Binder design against the redoxin domain-containing protein of Litoribacter ruber

Target sequence: MMGSMLVTVAQRVQNFELKDSNTGTQVSLEELTNKSGTVLIFTSNSCPFSKLYEDRIKDIASRFDNDFSFALINPHAGSVEETEKEMKARGFRFPYLMDGEQKVTRSLNASKLPEVLVITSGPTGQSVVYQGAIDNNPQAPGSVSQRYLENALTQIQRRSSPSPAQTRAVGCNIRPRGSRN

Starting binder sequence: DEDRDILRRLRRYRRILENIADILEDMFRRAHDREERREERRSRRRSDDDHDEDEESERMRQFLQEVIAMLEAMLSEVESMMERFERRERQQ

Folding the sequences together gives this model.
Amino acid sequence: MMGSMLVTVAQRVQNFELKDSNTGTQVSLEELTNKSGTVLIFTSNSCPFSKLYEDRIKDIASRFDNDFSFALINPHAGSVEETEKEMKARGFRFPYLMDGEQKVTRSLNASKLPEVLVITSGPTGQSVVYQGAIDNNPQAPGSVSQRYLENALTQIQRRSSPSPAQTRAVGCNIRPRGSRN
Amino acid sequence: DEDRDILRRLRRYRRILENIADILEDMFRRAHDREERREERRSRRRSDDDHDEDEESERMRQFLQEVIAMLEAMLSEVESMMERFERRERQQ
Repeated sequence: MMGSMLVTVAQRVQNFELKDSNTGTQVSLEELTNKSGTVLIFTSNSCPFSKLYEDRIKDIASRFDNDFSFALINPHAGSVEETEKEMKARGFRFPYLMDGEQKVTRSLNASKLPEVLVITSGPTGQSVVYQGAIDNNPQAPGSVSQRYLENALTQIQRRSSPSPAQTRAVGCNIRPRGSRN
Repeated sequence: DEDRDILRRLRRYRRILENIADILEDMFRRAHDREERREERRSRRRSDDDHDEDEESERMRQFLQEVIAMLEAMLSEVESMMERFERRERQQ
């Protein structure tokens, strides 16, 4: 007798390999998991919310780079304004990965730009411990009152699970795969 | 009971606000994209009609920015109210 449908458990992260626009070479998730955790941020060049967060992303990455690996994932890569050359021109000092096929985007259930996932290693592999917004105010950095990403990273440094583990990201909706890859 | 009923209503209200926010965020992106296309046209050729369109687009972006900020504040308050009722439920 089937008693009840199982509740969805915390998502394990499957390994992936994507081209890094900065180097032109493939980067795997496994290469990014040598530290206390991995921060993946879905973003694009043309989304105005991504533009509003660009400096904050660079700042957080520089402050937490001792304990966390950072990578951006562009689910619109290859479309207008989202070419490899244009992505490289953004000047990020960590991988900016091309996911125009959106296989990784779908696997991670990402829906917004920007949207963050924080991943840690455990005995059973990689799992998502935080998914959501960078903070609670895209428009006015000086008025941020909830620093969701920074708090999650600090909690991991203190060997605690992030709380909240999920938040709503404010941003552009990720558009389904376009006419190109 | 009354607390469970209130929590159910708050969850419904949160979903409605989130759906509205998604729509407004997309409208903000579209307004931004129209401005970028107009700037590309100006750099390729001059257009005398772009002045009025720029004013309308700026007003729309400012309006959307204000409404999105209000929705985020409302969502924050709804989440705070839900936390208070959830805490009361745990303490019983």

All structures and binding effects described here are computed predictions, and none has been measured.

Q: Variant 1 changes the starting binder's Arg29 to Ile, Arg61 to Leu, Ala73 to Asn and Gln91 to Ala. Would these substitutions be worth keeping for binding purposes?

A: Yes, predicted binding improves, and this variant becomes the template, the best design so far on which further substitutions are made. Arg29, in the binder's first helix, lay against the target's Pro48 and Cys172 but also near the like charge of its Arg175. Ile29 keeps both contacts, adds the target's Phe49 and removes that charge, plausibly a better match for a nonpolar patch. In the second helix, Asn73 gains a hydrogen bond to the target's Asn137, while positions 61 and 91 make no steady contact before or after.

The binder also shifts, gaining contacts with the target's Asn136, Asn137 and Gln139 but losing two salt bridges to its Lys112. No single substitution can be given the credit.

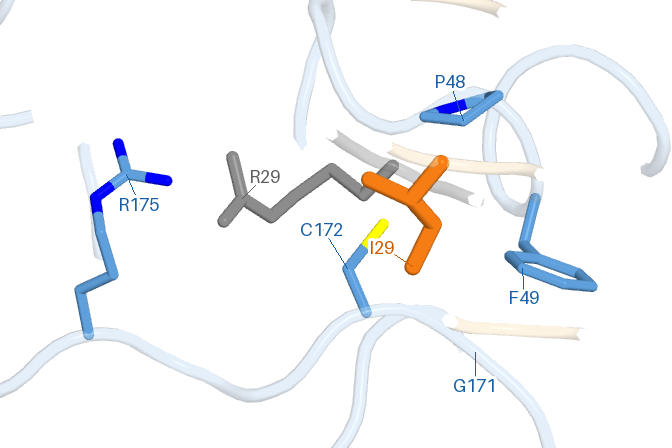
Arg29 to Ile, with the old side chain in gray, the new one in orange and target residues, including Pro48, Phe49, Cys172 and Arg175, in blue. Each close-up shows one of several predicted models, with close polar atoms joined by dashes; some don't hold up in repeat predictions, and the text doesn't count them.

Q: Suppose Ser76 to Glu were present, as in variant 2. Would the template become a poorer binder?

A: Yes, a far poorer one by prediction, so Ser76 stays. This second-helix serine donates or accepts a hydrogen bond with the target's Asn136. With glutamate there, the binder cannot be placed reliably on the target. A longer, charged side chain may fit badly where a small hydroxyl group sufficed.

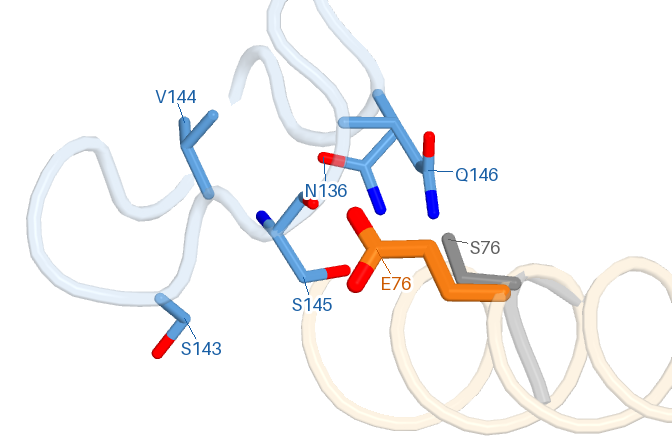
Ser76 to Glu, with the variant laid onto the template's pose, near the target's Asn136 and Ser143 to Gln146.

Q: What do His32 to Phe, Asp33 to Arg and Ser76 to Glu, combined in variant 3, do to the binder's affinity?

A: They lower predicted affinity, and the template is unchanged. In the first helix, His32 touched the target's Pro48 and Lys51, whereas Phe32 touches Pro48 and Leu52. Arg33 reaches Pro48, where aspartate had no steady contact. Glu76 hydrogen-bonds to the target's Tyr148 in place of Asn136. The binder moves, regaining its salt bridges to Lys112, but its Glu18 and Phe28 each lose a contact. Glu76 is the natural suspect, given its effect alone.

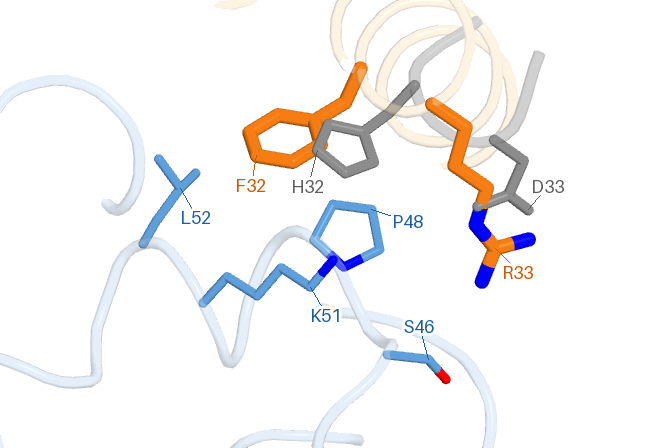
His32 to Phe and Asp33 to Arg beside the target's Ser46, Pro48, Lys51 and Leu52.

Q: In what direction, if any, would Asp33 to Arg alone, variant 4, move binding?

A: In no clear direction; predicted binding stays put, and the template keeps Asp33. The arginine forms a salt bridge with the target's Glu81 but also comes close to its positively charged Lys51. Attraction and repulsion may roughly cancel. This also suggests that Arg33 was not the main trouble in variant 3.

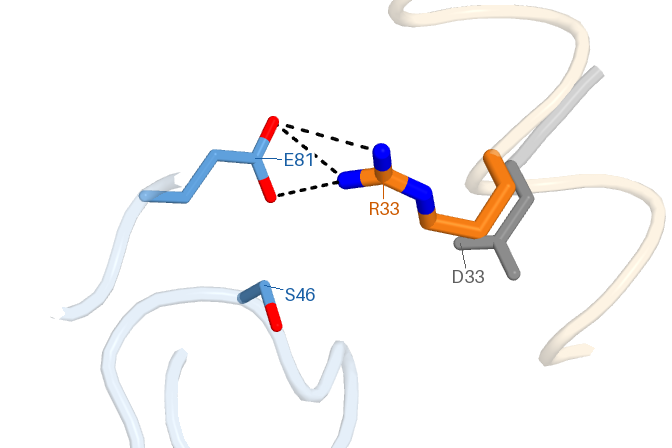
Asp33 to Arg with the target's Ser46 and Glu81.

Q: If variant 5's Glu25 to Gln, Glu36 to Asp, Gln65 to Met and Glu72 to Lys were adopted, would they be worth keeping?

A: No, predicted binding declines sharply, and none is kept. The binder has no dependable modelled position, so only the old contacts can be read. Glu25 rested against the target's Phe49 and Val170 and paired with its Arg168. Glu36 paired with Lys51, Glu72 paired with Arg168, and Gln65 hydrogen-bonded to Gln139. The substitutions respectively neutralize, shorten and reverse those three acids, and remove the amide at position 65. Weaker pairing with the target's basic residues is a likely cause, though the effects cannot be separated.

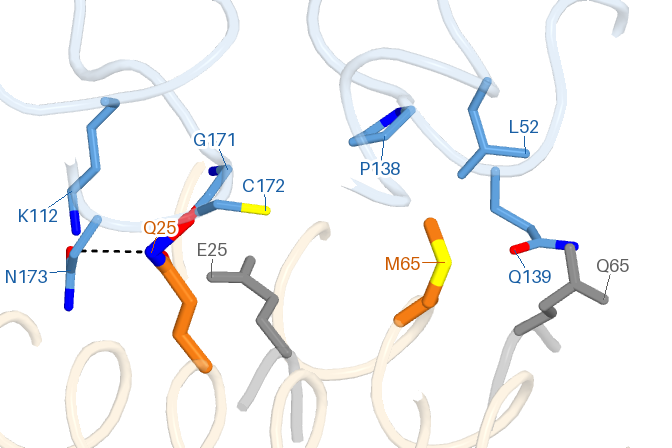
Glu25 to Gln and Gln65 to Met among target residues including Lys112, Pro138, Gln139 and Gly171.

Q: Suppose the template carried His32 to Asp, Gln65 to Tyr and Leu75 to Met, as variant 6 does. Would it become a poorer binder?

A: Yes, a much poorer one in the prediction, and the template stands. No trustworthy complex emerges. Asp32 replaces a ring that lay against the target's Pro48 and Lys51 with a short, charged group. Tyr65 puts a bulky ring where glutamine hydrogen-bonded to the target's Gln139. Either could be costly. Leu75 only grazed the target's Arg168, so its conservative replacement seems a less likely cause.

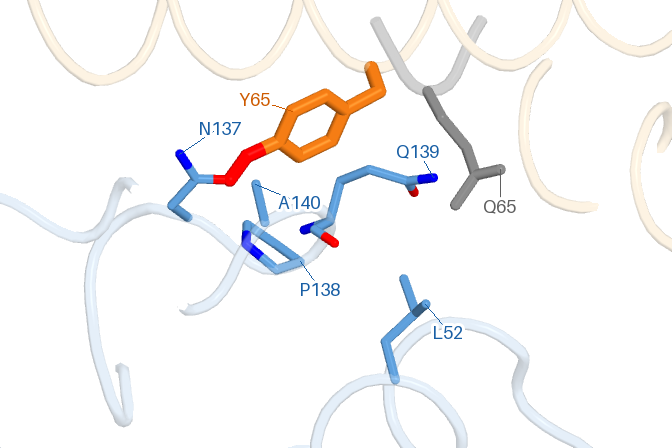
Gln65 to Tyr near the target's Leu52 and Asn137 to Ala140.

Q: What does variant 7, with His32 to Phe, Glu72 to Val and Gln92 to Arg, do to affinity?

A: It raises predicted affinity and becomes the new template. Phe32 keeps histidine's contacts with the target's Pro48 and Lys51 and adds Leu52, a surface that should suit a nonpolar ring. Val72 gives up the salt bridge to the target's Arg168 and only brushes Arg168 and Val170, so that bridge appears dispensable. Position 92, at the binder's end, has no steady contact either way.

As the binder shifts, its Asp22 and Glu25 regain salt bridges to the target's Lys112, and Glu25 hydrogen-bonds to the backbone of Gly171. The binder's Glu36 and Glu40 also escape the like charge of the target's Glu81, although Phe28 loses touch with Pro48. The gain belongs to the set as a whole.

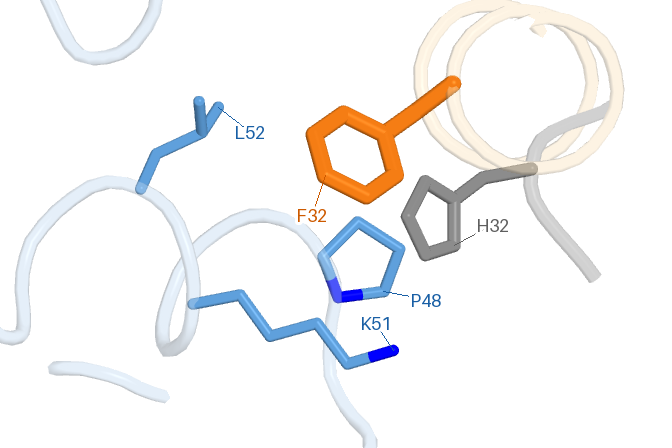
His32 to Phe with the target's Pro48, Lys51 and Leu52.

Q: Which way, if at all, would Glu25 to Leu, variant 8, move binding?

A: Steeply downward, by prediction, so Glu25 stays. The model no longer settles on a binding position. In the template, this first-helix glutamate lies against the target's Phe49 and Val170 while forming a salt bridge with Lys112 and a hydrogen bond with the Gly171 backbone. Leucine could supply the nonpolar contact but neither polar one, which suggests that the carboxylate is what matters.

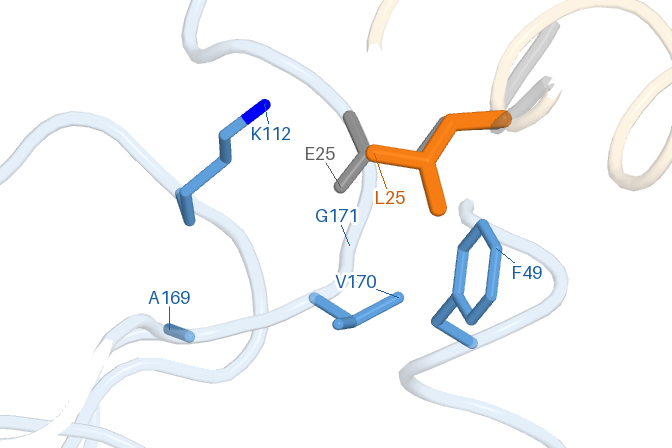
Glu25 to Leu, with the variant laid onto the template's pose, beside the target's Phe49, Lys112, Val170 and Gly171.

Q: Would Leu75 to Phe, variant 9, be worth adopting for binding purposes?

A: No, predicted binding declines, and Leu75 is retained. Leucine, in the second helix, makes only glancing contact with the target's Arg168. Phenylalanine presses against it, and the binder shifts so that its Val72 meets the target's Asn136 and Val170. These added contacts do not explain the decline, though the rigid ring may push the binder into a less favorable position.

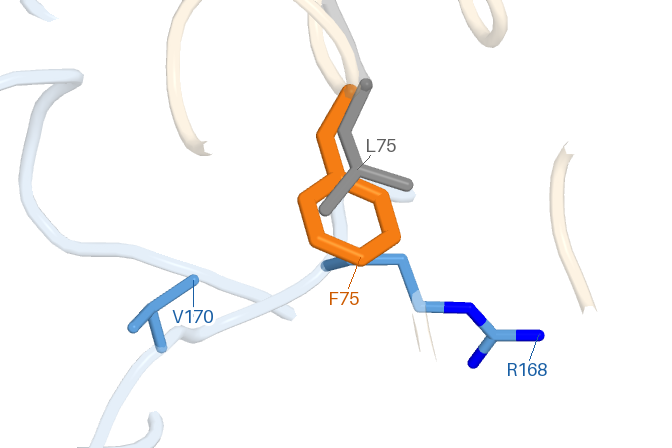
Leu75 to Phe, with the old binder laid onto the new pose, near the target's Arg168 and Val170.

Q: Suppose Gln65 to Glu were present, giving variant 10. Would the binder become a poorer one?

A: Yes, it is predicted to be poorer, and the template keeps Gln65. This second-helix glutamine hydrogen-bonds to the backbone of the target's Asn136 and sits against Asn137 and Gln139. Glu65 touches Gln139 and Ala140 but loses the hydrogen bond and the Asn137 contact. The binder's Asn73 picks up a hydrogen bond to Asn136, apparently without compensating. The two side chains are similar in shape, so this loop probably prefers a neutral amide, which can donate hydrogen bonds, to a charged carboxylate.

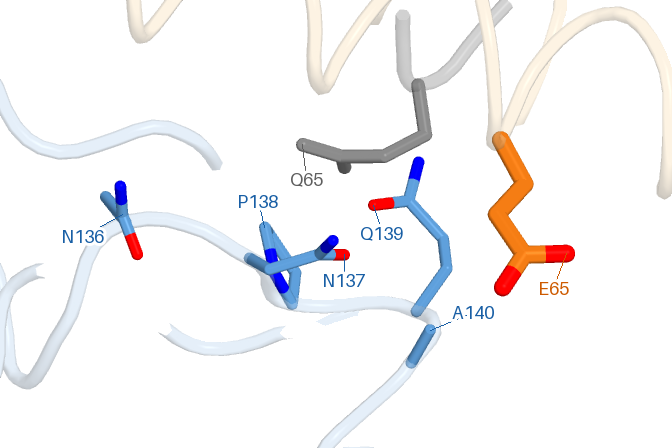
Gln65 to Glu along the target's loop from Asn136 to Ala140.

Q: What do Arg11 to His, Leu61 to Phe, Leu75 to Met and Glu86 to Ala, together in variant 11, do to affinity?

A: Nothing meaningful; predicted affinity holds steady, and none is carried forward. Positions 11 and 86 have no steady target contact with either residue. Phe61 and Met75 turn light touches into fuller contact with the target's Gln139 and Arg168, respectively. Extra bulk against these polar residues seems to bring little here. The result also suggests that Met75 was not what undid variant 6.

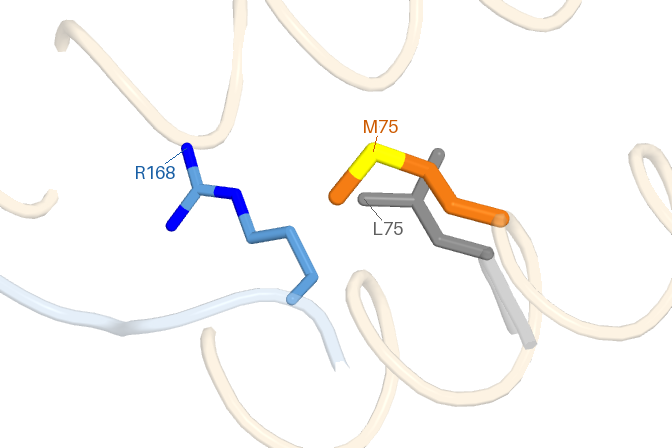
Leu75 to Met beside the target's Arg168.

Q: In what direction, if any, would variant 12's Arg14 to Glu, Glu25 to Ala, Phe32 to Ile and Glu83 to Lys move binding?

A: Far downward in the prediction, leaving the template as it is. The binder's placement becomes uncertain. Arg14 only skimmed the target's Met5, and Glu83 had no steady contact. Ile32 removes the ring that covered the target's Pro48, Lys51 and Leu52, while Ala25 cannot form glutamate's bonds to Lys112 and Gly171. Given variant 8, losing Glu25 may be enough to explain the result, though the others could contribute.

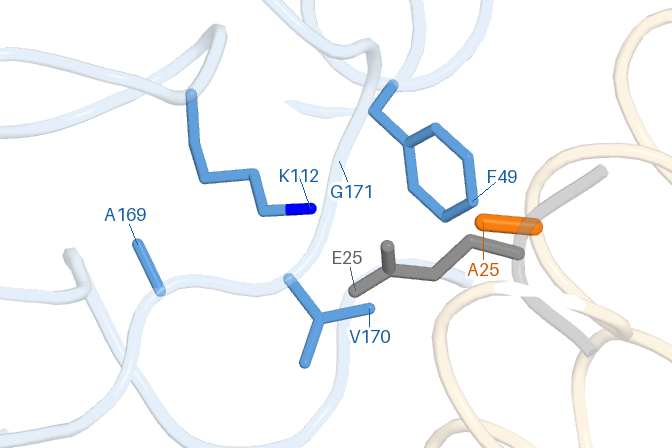
Glu25 to Ala with the target's Phe49, Lys112, Val170 and Gly171.

Q: If Glu25 to Tyr were adopted, as in variant 13, would it be worth keeping?

A: No, predicted binding falls heavily, and Glu25 remains. No convincing bound arrangement is found. Tyrosine offers a ring for the target's Phe49 and a hydroxyl for hydrogen bonding, but it is bulkier than glutamate and has no negative charge for Lys112. Every variant replacing Glu25 has fared very badly, which points to a need for an acid of about this size.

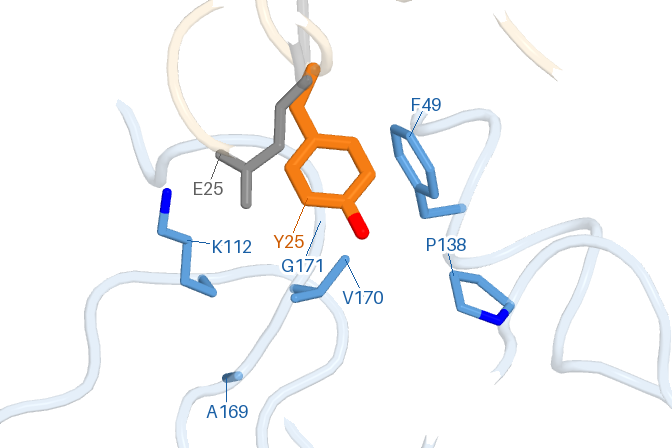
Glu25 to Tyr among the target's Phe49, Lys112, Pro138, Val170 and Gly171.

Q: Suppose Ala21 to Leu were present, as in variant 14. Would the template become a poorer binder?

A: No, a better one by prediction, and this variant becomes the template. Ala21, one helical turn from Glu25, scarcely reached the target's Arg168, whereas leucine nestles against it. Arginine has a nonpolar stretch beneath its charged tip, and leucine probably covers this while leaving the tip free for the binder's nearby acids. As the only substitution, Leu21 earns the credit.

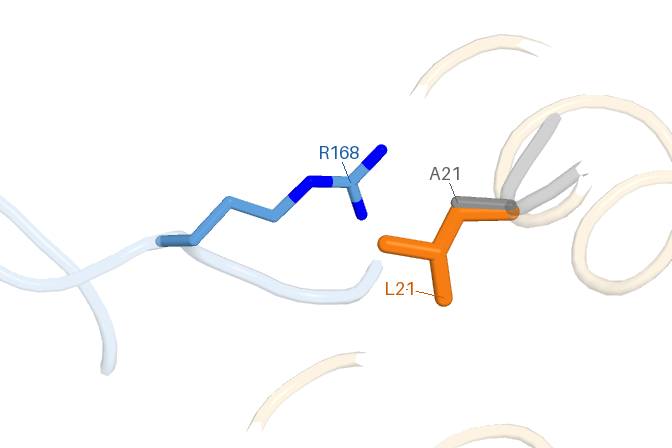
Ala21 to Leu beside the target's Arg168.

Q: What does Val72 to His, variant 15, do to the binder's affinity?

A: It lowers predicted affinity, so Val72 stays. Valine lightly touches the target's Arg168 and Val170, while the larger histidine lies against Pro138 and Val170. The binder shifts, and its second helix gains hydrogen bonds to the target's Asn137 and a contact with Gln139. The first helix, however, loses the salt bridges from Glu18 to the target's Arg168 and from Asp22 and Glu25 to its Lys112. That trade probably accounts for the decline.

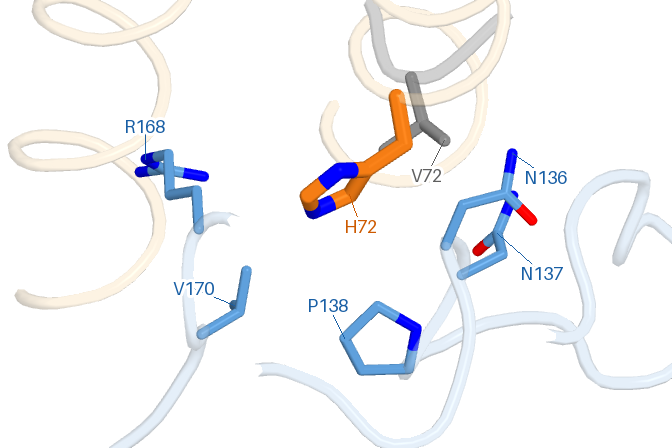
Val72 to His, with the old binder laid onto the new pose, near the target's Asn136, Asn137, Pro138, Arg168 and Val170.

The best design overall is variant 14, which has a confidently modelled interface and is predicted to bind far better than the starting binder. It carries Ala21 to Leu, Arg29 to Ile, His32 to Phe, Arg61 to Leu, Glu72 to Val, Ala73 to Asn, Gln91 to Ala and Gln92 to Arg.

Final binder sequence: DEDRDILRRLRRYRRILENILDILEDMFIRAFDREERREERRSRRRSDDDHDEDEESERMLQFLQEVIAMLVNMLSEVESMMERFERRERAR

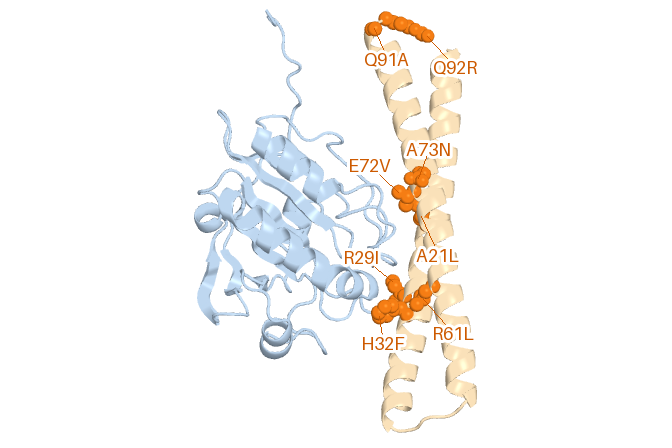
The whole final complex, with the target in pale blue, the binder in pale orange and the side chains that differ from the start as orange spheres.

For this target, the predictions favor a first helix that combines acids with nonpolar side chains. The binder's Glu25 is central, pairing with the target's Lys112 and Arg168, hydrogen-bonding to the Gly171 backbone and lying against Phe49 and Val170. The binder's Glu18, Asp22 and Glu36 add salt bridges to the target's basic residues, and Leu21 supplies nonpolar contact with Arg168. Phe28, Ile29 and Phe32 cover the target's patch around Pro48, Phe49 and Leu52, although Ile29 and Phe32 were gained only alongside other substitutions.

On the binder's second helix, the predictions favor a neutral amide at 65, facing the target's Asn137 and Gln139, a small side chain at 76, and aliphatic residues at 61, 68, 72 and 75. They argue against replacing Glu25, placing glutamate at 65 or 76, or adding a ring at 72 or 75, even where the ring makes more contact with the target.